Target, a bacterial protein containing a tyrosine-specific protein phosphatase domain: MANTYWVVPGRFLAGEYPGATNRRQAADRVRTLLRAGIDHFFDLTQPRDRLEPYAEIAAREADRLNTTVTHARHPIRDMNVPRNPQDMTDILDAIDTVLEEGGNVYVHCWGGVGRTGTVVGCWLVRHGMTGEQALDQIADWWRGVEKSWYHPRSPQTHEQRAYIRYWAEP

Starting nanobody (VHH): EVQLQASGGGLVQAGGSLRLSCAASRSLFDIIDTGWYRQAPGKQRELVASISRDGRTYYPDSVKGRFAISRDNAENTVYLQMNSLKPEDTAVYYCNTNLEDNKEFWGQGTQVTVSS

Structure prediction before any mutation:
């Protein structure tokens, strides 16, 4: 699927919202992710983002491929960071649990830029990078994403970048 | 075409205060946030304050409680009030405004020098 990057090749993918108002387009995008091995969708969007739900489409496409999927919502306000550090820790724990159990994760927000980049950055710090290394790594991956032509930075806001830079587990 | 004018720097004794201004050349719409950064010689640029469109502020621990960011939308200006200044705060200070179309504007730097 376009506008995605592998955080862990074959295991942890990050990117934009896989749904669409056109149901066939949403099915095609979800099927592409399922064929890439994704079986756990981590949805960082909120209902107020007013995006067309894709979870039913994902379940149907998984059934057609004789597999199952999990959709879990871990909402973060658009252009923001979690207000409680425990919320980020919970997201990272959930990702790591899936990976340890042999599952494959897709983390997304709406655009795949701000909230997604924030989660990826904190995950990288948890797994051994400094905050600066995590930001540099995301920038390198982001340059390979077509959307980076229009959105040169991931994550987007000054606060999101500082959140990664200073991320410390509570 | 937008220009940001950062001003208000100068020489101040330790314990003193300065107020920096970041003024846009015209009204901006669809602002995501504005940040103040500082850069000391030989160091990387670091964020010292930010203010979002909805007014939420952020400060790193090194300046929390001493620095305050605020916004005056009528004047297209963002302020950084710096109190209890220390020699370690000596740096060139820059502002950066992000817009929703992912355009980013940097102001020219303003020198802040804190003498002991």
């Amino acid at each position: 699927m376009a506008n995605t990057y592998w955080v862990v090749p074959g295991r942890f993918l990050a990117g934009e919202y896989p749904g669409a108002t056109n149901r066939r387009q949403a099915a095609d995008r979800v099927r592409t992710l399922l064929r890439a091995g994704i079986d756990h969708f981590f949805d960082l969007t909120q209902p107020r983002d007013r995006l067309e739900p894709y979870a039913e489409i994902a379940a149907r496409e998984a059934d057609r491929l004789n597999t199952t999927v999990t959709h879990a919502r871990h909402p973060i306000r658009d252009m923001n960071v979690p207000r409680n550090p425990q919320d980020m820790t919970d997201i990272l724990d959930a990702i790591d649990t899936v990976l340890e159990e042999g599952g494959n994760v897709y983390v997304h927000c709406w655009g795949g830029v701000g909230r997604t980049g924030t989660v990826v950055g904190c995950w990288l710090v948890r797994h051994g990078m400094t905050g600066e290394q995590a930001l540099d790594q995301i920038a390198d991956w982001w340059r390979g994403v077509e959307k980076s032509w229009y959105h040169p930075r991931s994550p987007q806001t000054h606060e999101q970048r500082a959140y990664i830079r200073y991320w410390a587990e509570p | 075409e937008v220009q940001l004018q950062a001003s208000g720097g100068g020489l101040v004794q330790a314990g003193g205060s300065l107020r920096l201004s970041c003024a846009a050349s015209r009204s901006l719409f669809d602002i995501i946030d504005t940040g103040w950064y500082r850069q000391a010689p030989g160091k990387q640029r670091e964020l010292v304050a930010s203010i979002s469109r909805d007014g939420r502020t952020y400060y790193p621990d090194s300046v929390k409680g001493r620095f305050a960011i605020s916004r005056d939308n009528a004047e297209n200006t963002v302020y950084l009030q710096m109190n209890s200044l220390k020699p370690e705060d000596t740096a060139v200070y820059y502002c950066n405004t992000n817009l929703e179309d992912n355009k980013e504007f940097w102001g020219q730097g303003t020198q802040v020098t804190v003498s002991s």

The site combined helical target residues, including His158, Glu159 and Ala162, with loop residues Arg77, Met79 and Asn80 and a stretch from His151 to Thr157. The nanobody reached it with all three CDRs and framework residues Tyr37 and Leu47. Numbering is sequential along each chain, not by an antibody scheme.

All structures and binding outcomes here were computed, not measured. Each mutant was compared with its parent, the best design up to that point.

## Mutant 1: F29S and R56I

The binder's Phe29, in CDR1, had no steady target contact. Arg56, in CDR2, hydrogen-bonded to the target's Asn80 and formed a salt bridge with Glu159, but lay near the like-charged Arg83. The pair was a predicted improvement and became the parent. Ser29 made no steady contact either, Ile56 only grazed Arg77 and Asn80, and the binder's Asp54 lost its salt bridge to Arg77. Relief of charge repulsion may have outweighed these losses, though neither mutation was tested alone.

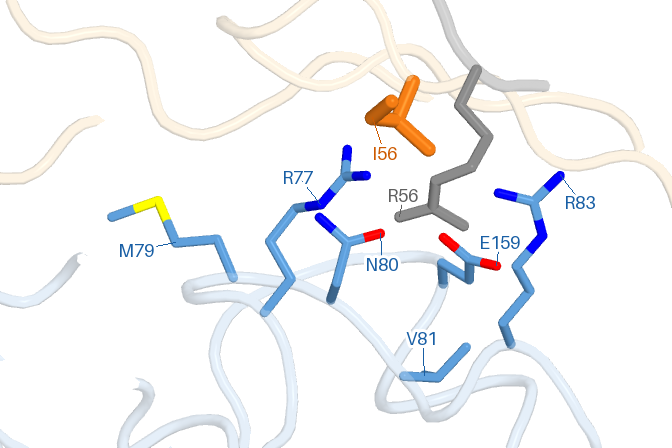
R56I near Arg77, Asn80, Arg83 and Glu159, with the old side chain gray, the new one orange and target residues blue. Here and below, any dashes link polar atoms that lie close in one sampled model; the text goes by what most predictions agree on, which may be fewer bonds.

## Mutant 2: R53N

Arg53, in CDR2, rested against the target's Met79. The R53N mutant showed essentially unchanged predicted binding, so the parent stayed. Asn53 lost that contact while the binder's Asp54 regained its bridge to Arg77, and the two effects may have cancelled.

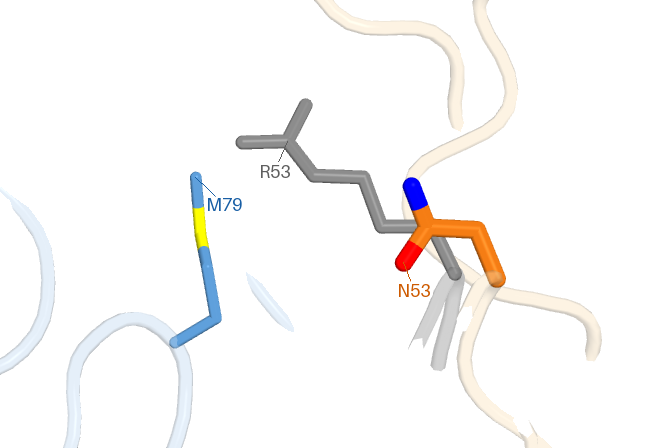
R53N beside the target's Met79.

## Mutant 3: S52D and Y58D

In CDR2, Ser52 had no steady target contact, while Tyr58 packed against the target's Glu159 and Ala162. Together the mutations badly hurt predicted binding, and no reliable pose emerged. Removing a ring and adding negative charge near Glu159 was a plausible cause, but the two effects were not separated.

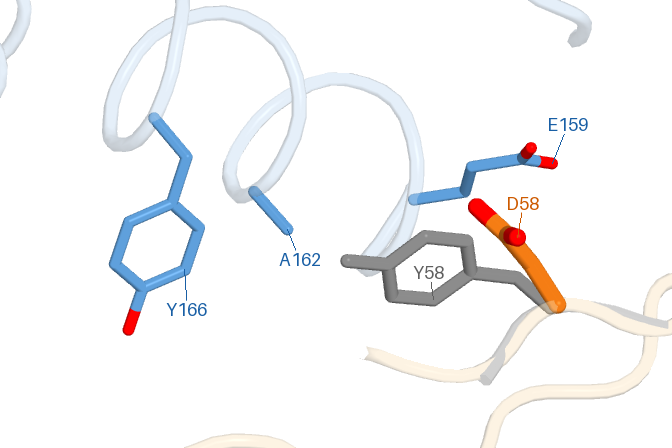
Y58D laid onto the earlier design's pose, with Glu159, Ala162 and Tyr166.

## Mutant 4: Y58R

Here only Tyr58, the ring against the target's Glu159 and Ala162, was replaced. With Y58R, the association was expected to weaken sharply. The model could not place the binder with confidence. Arginine might have paired with Glu159, so the result suggested that this helical surface needed a ring more than a complementary charge.

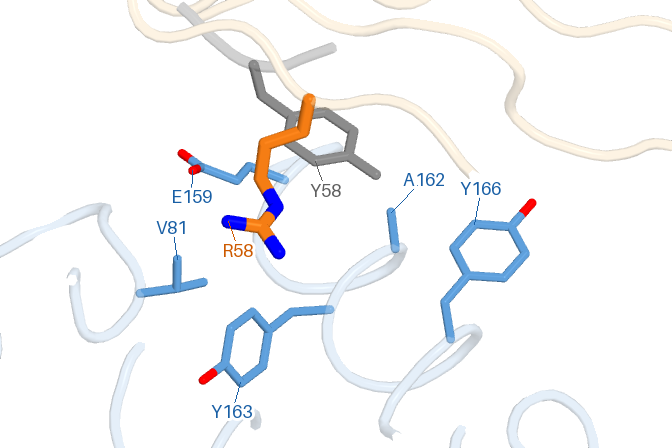
Y58R near Glu159, Ala162, Tyr163 and Tyr166.

## Mutant 5: Y58W

Tyr58, still lying on the target's Glu159 and Ala162, was changed to tryptophan. In summary, Y58W was a predicted improvement, and it was carried forward. Trp58 kept both contacts and reached Tyr166, and the binder's Asp54 recovered its salt bridge with Arg77. The broader indole ring probably covered more of the helix face.

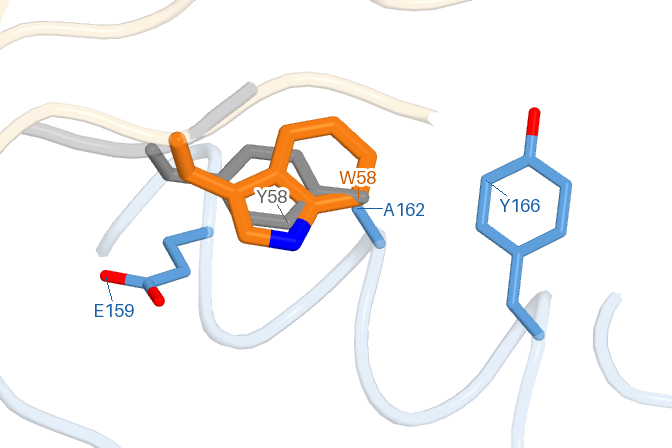
Y58W with Glu159, Ala162 and Tyr166.

## Mutant 6: W58D and N98F

Trp58 covered the target's Glu159, Ala162 and Tyr166, and Asn98, in CDR3, hydrogen-bonded to Arg153 and His158. In this binder, the pair greatly reduced predicted binding and left no dependable pose. Aromatic packing and hydrogen bonds were both at stake, so this mutant alone could not apportion the loss.

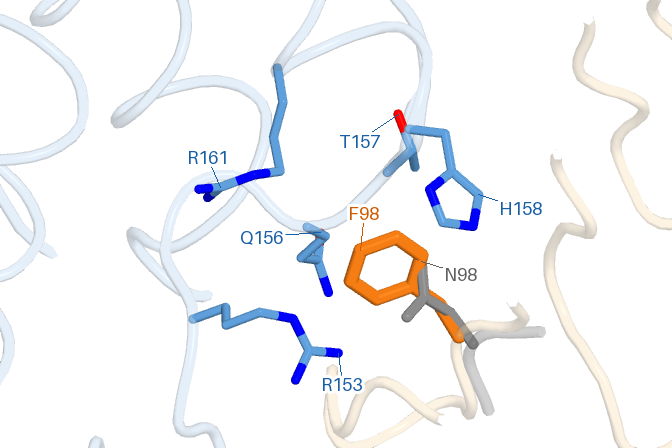
N98F laid onto the earlier design's pose, near Arg153, Gln156, Thr157 and His158.

## Mutant 7: D33S and T97Q

Asp33, in CDR1, packed against the target's Thr157 and His158 and hydrogen-bonded to the His158 backbone. Thr97, in CDR3, had no steady target contact. The mutant was a large predicted regression from the parent, with its placement uncertain. Serine may have been a poor substitute for the carboxylate, although Gln97 could also have disturbed CDR3.

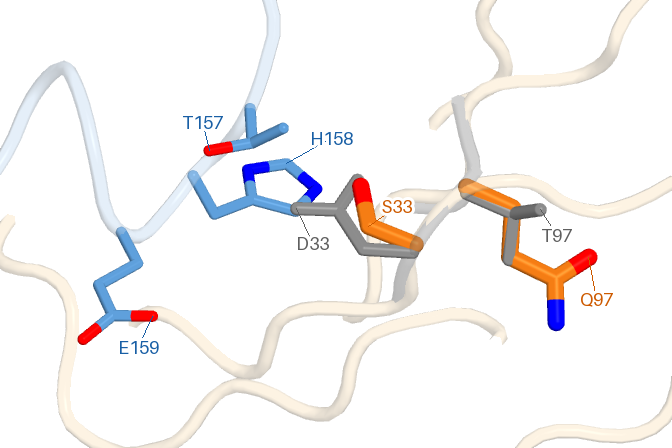
D33S and T97Q laid onto the earlier design's pose, with Thr157, His158 and Glu159.

## Mutant 8: D33Q and S50F

Asp33 held the target's His158 backbone, and Ser50, in CDR2, just brushed His158 and Glu159. This mutant showed much poorer predicted binding, and its pose was unresolved. Glutamine removed the charge and phenylalanine may have crowded the helix; either could have been responsible.

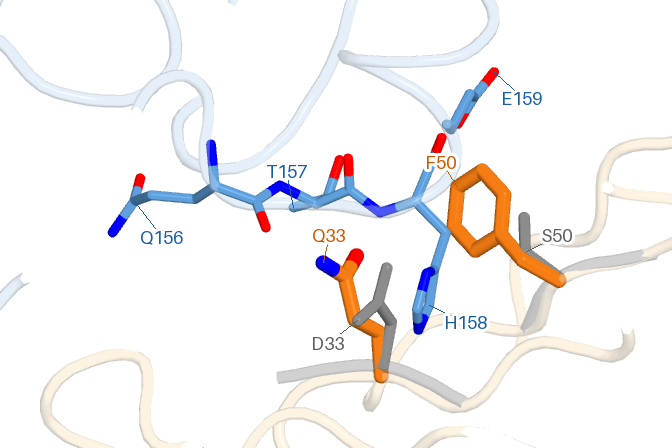
D33Q and S50F laid onto the earlier design's pose, near Thr157, His158 and Glu159.

## Mutant 9: N98F and E104D

In CDR3, Asn98 hydrogen-bonded to the target's Arg153 and His158, while Glu104 packed against Arg153 and formed a salt bridge with it. The combination severely hurt predicted binding. Phe98 lay against Gln156 without those hydrogen bonds, and Asp104 kept the bridge but not the packing. The binder's Asn102 also traded its backbone-mediated bonds with Arg153 for a bond to His151. The polar network around Arg153 appeared to have loosened, through either mutation or both.

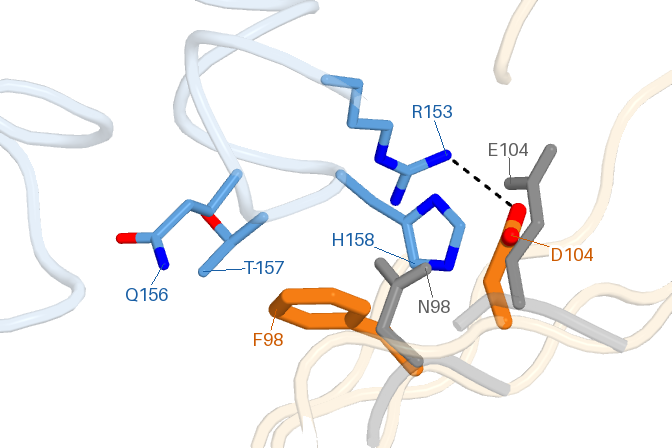
N98F and E104D with Arg153, Gln156, Thr157 and His158.

## Mutant 10: I32V

In the parent, Ile32 of CDR1 touched the target's Met79 and Thr157. With I32V applied, binding was expected to strengthen, and this mutant became the parent. Val32 kept only Met79, while the binder's Asn102 gained packing against Arg153. The smaller side chain may have let the binder settle more closely, but the contacts gave no clear explanation.

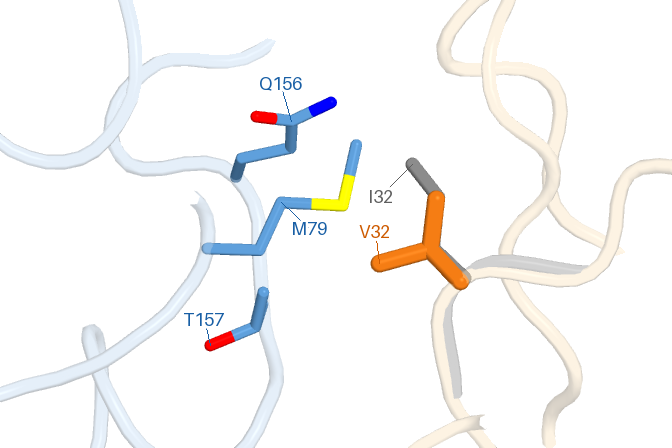
I32V near Met79, Gln156 and Thr157.

## Mutant 11: N98L

Asn98, the hydrogen-bond partner of the target's Arg153 and His158, was now changed alone. The result was a large predicted setback. Leu98 only skimmed Arg153, Gln156, Thr157 and His158, and the binder's Gly35 lost a backbone hydrogen bond to His158. Leucine is close to asparagine in size, so the polar amide was probably what mattered, consistent with both N98F mutants.

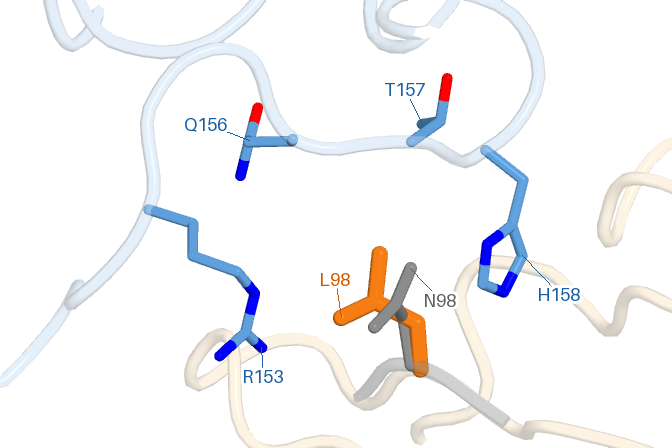
N98L among Arg153, Gln156, Thr157 and His158.

## Mutant 12: D33N

Asp33, which sat against the target's Thr157 and bonded to the His158 backbone, was replaced by its amide. D33N sharply reduced predicted binding, and no credible pose was found. Since the shape was nearly preserved, the charged carboxylate seemed necessary, perhaps as a strong acceptor for an exposed backbone NH at the start of the helix.

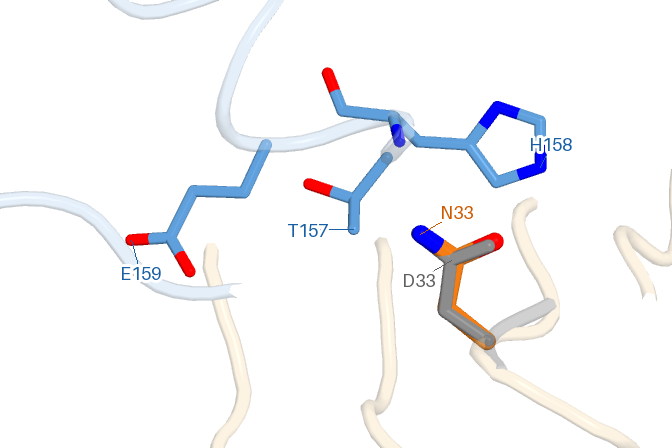
D33N laid onto the earlier design's pose, with Thr157, His158 and Glu159.

## Mutant 13: W58D

Trp58, spanning the target's Glu159, Ala162 and Tyr166, was changed to aspartate on its own. This was a large predicted regression, with no trustworthy pose. Aspartate here was thus enough to undo the modelled interface, likely by removing aromatic packing and perhaps also by repelling Glu159.

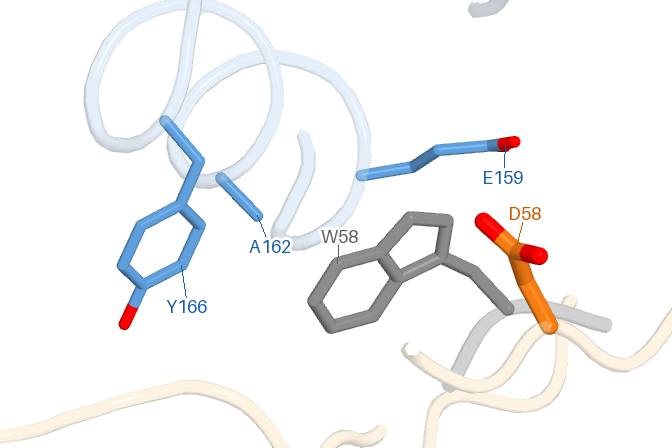
W58D with Glu159, Ala162 and Tyr166.

## Mutant 14: D54E

Asp54, in CDR2, formed a salt bridge with the target's Arg77. The D54E mutant showed about the same predicted binding and was not adopted. Glu54 kept the bridge, suggesting that the flexible arginine could accommodate either length of acid.

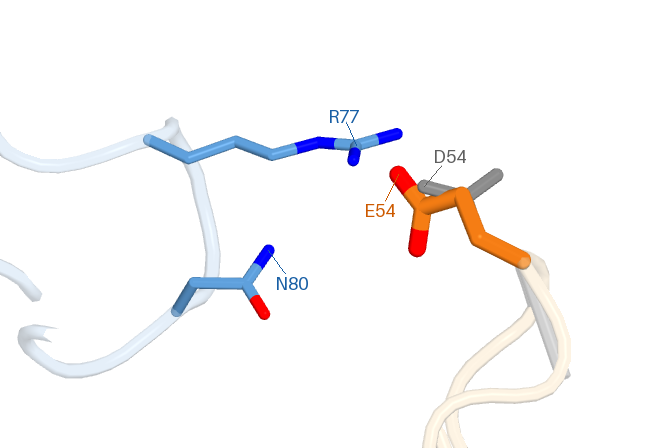
D54E near Arg77 and Asn80.

## Mutant 15: D33M

Methionine replaced Asp33, which packed on the target's Thr157 and His158 and bonded to the latter's backbone. The change hurt predicted binding heavily, leaving the binder without a convincing placement. A flexible nonpolar chain presumably could not make up for the carboxylate's hydrogen bond.

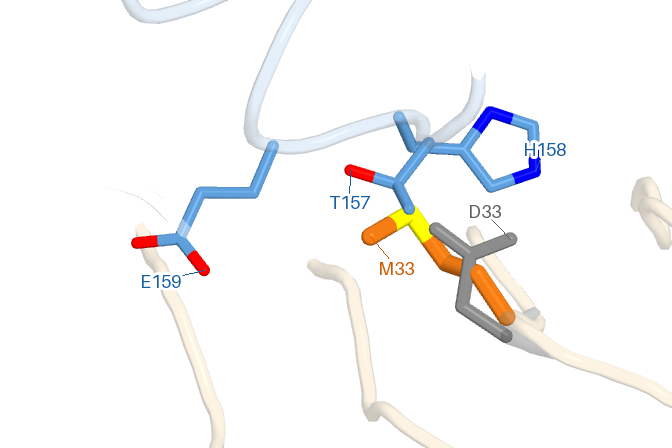
D33M laid onto the earlier design's pose, beside Thr157, His158 and Glu159.

## Mutant 16: D33L

The same Asp33, at the target's Thr157 and His158, was changed to leucine. Binding was expected to weaken greatly, and the pose was again uncertain. Leucine branches like aspartate but cannot accept a hydrogen bond with its side chain, further suggesting that shape alone was insufficient.

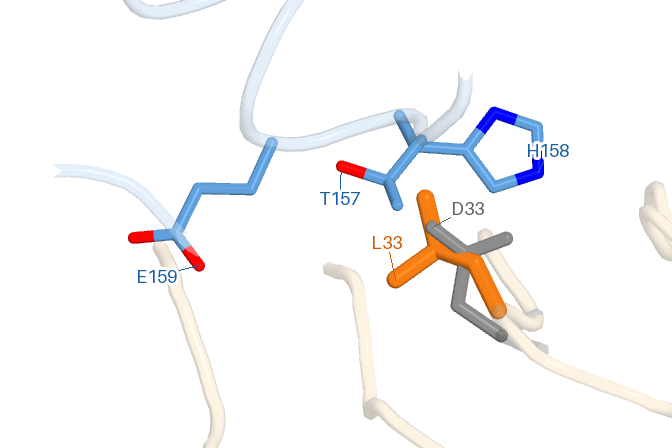
D33L laid onto the earlier design's pose, beside Thr157, His158 and Glu159.

## Mutant 17: N102W

Asn102, in CDR3, packed against the target's His151, Pro152 and Arg153. It hydrogen-bonded to Arg153 through its own backbone and also bonded to that residue's backbone. N102W was a predicted setback, though not a severe one. Trp102 kept His151 and Pro152, reached Val113 and Gln156, and hydrogen-bonded to His151. Its own backbone bond survived, but the packing on Arg153 and the bond to the Arg153 backbone were gone. The wider contact apparently did not repay the loss of that close fit.

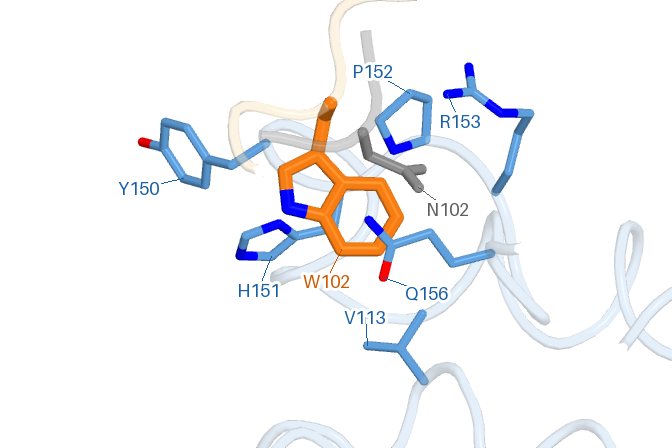
N102W with Val113, His151, Pro152, Arg153 and Gln156.

## Mutant 18: E104G

Glu104 lay against the target's Arg153 and paired with its charge. In this binder, E104G greatly reduced predicted binding, and no pose could be trusted. Glycine removed both interactions and may also have made CDR3 more flexible.

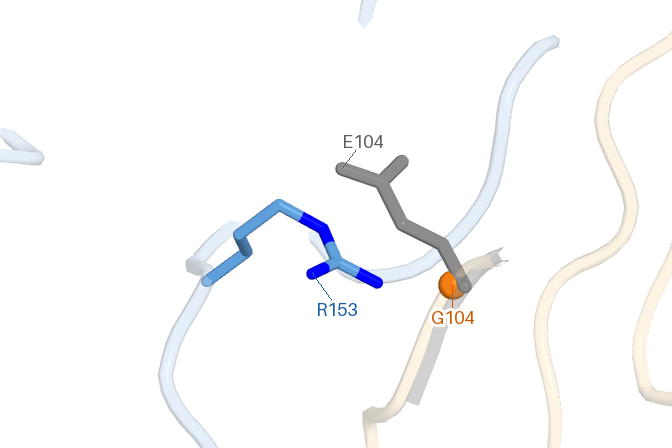
E104G laid onto the earlier design's pose, with Arg153.

## The final design and the target's preferences

Mutant 10 was the best overall, carrying F29S, I32V, R56I and Y58W. Its modelled interface was confident, and its predicted binding was far better than that of the starting nanobody.

Final sequence: EVQLQASGGGLVQAGGSLRLSCAASRSLSDIVDTGWYRQAPGKQRELVASISRDGITWYPDSVKGRFAISRDNAENTVYLQMNSLKPEDTAVYYCNTNLEDNKEFWGQGTQVTVSS

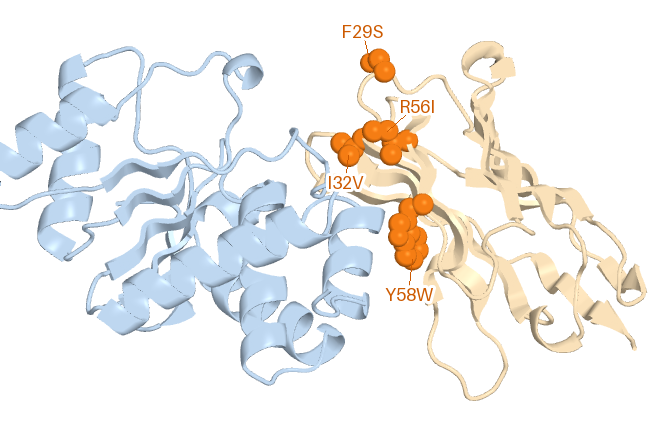
The final complex, with the target pale blue, the binder pale orange and side chains that differ from the start as orange spheres.

The predictions favored a polar core around the target's His158 and Arg153. The binder's Asp33 held the His158 backbone, Asn98 linked the two residues, and Asn102 and Glu104 secured Arg153. Gly35, Tyr37, Leu47 and Asn96 also contacted His158, but were never varied.

Around that core, the predictions favored a large aromatic at binder position 58, tryptophan over tyrosine, against the target's Glu159, Ala162 and Tyr166. Valine was preferred to isoleucine at 32, beside Met79. Either acid served at 54 opposite Arg77, and 53 tolerated asparagine. Ser29 and Ile56 were supported only as a pair.

The changes the predictions disfavored were replacing Asp33, even with asparagine, putting either charge at 58, making 98 hydrophobic, enlarging 102 to tryptophan, and removing the side chain at 104.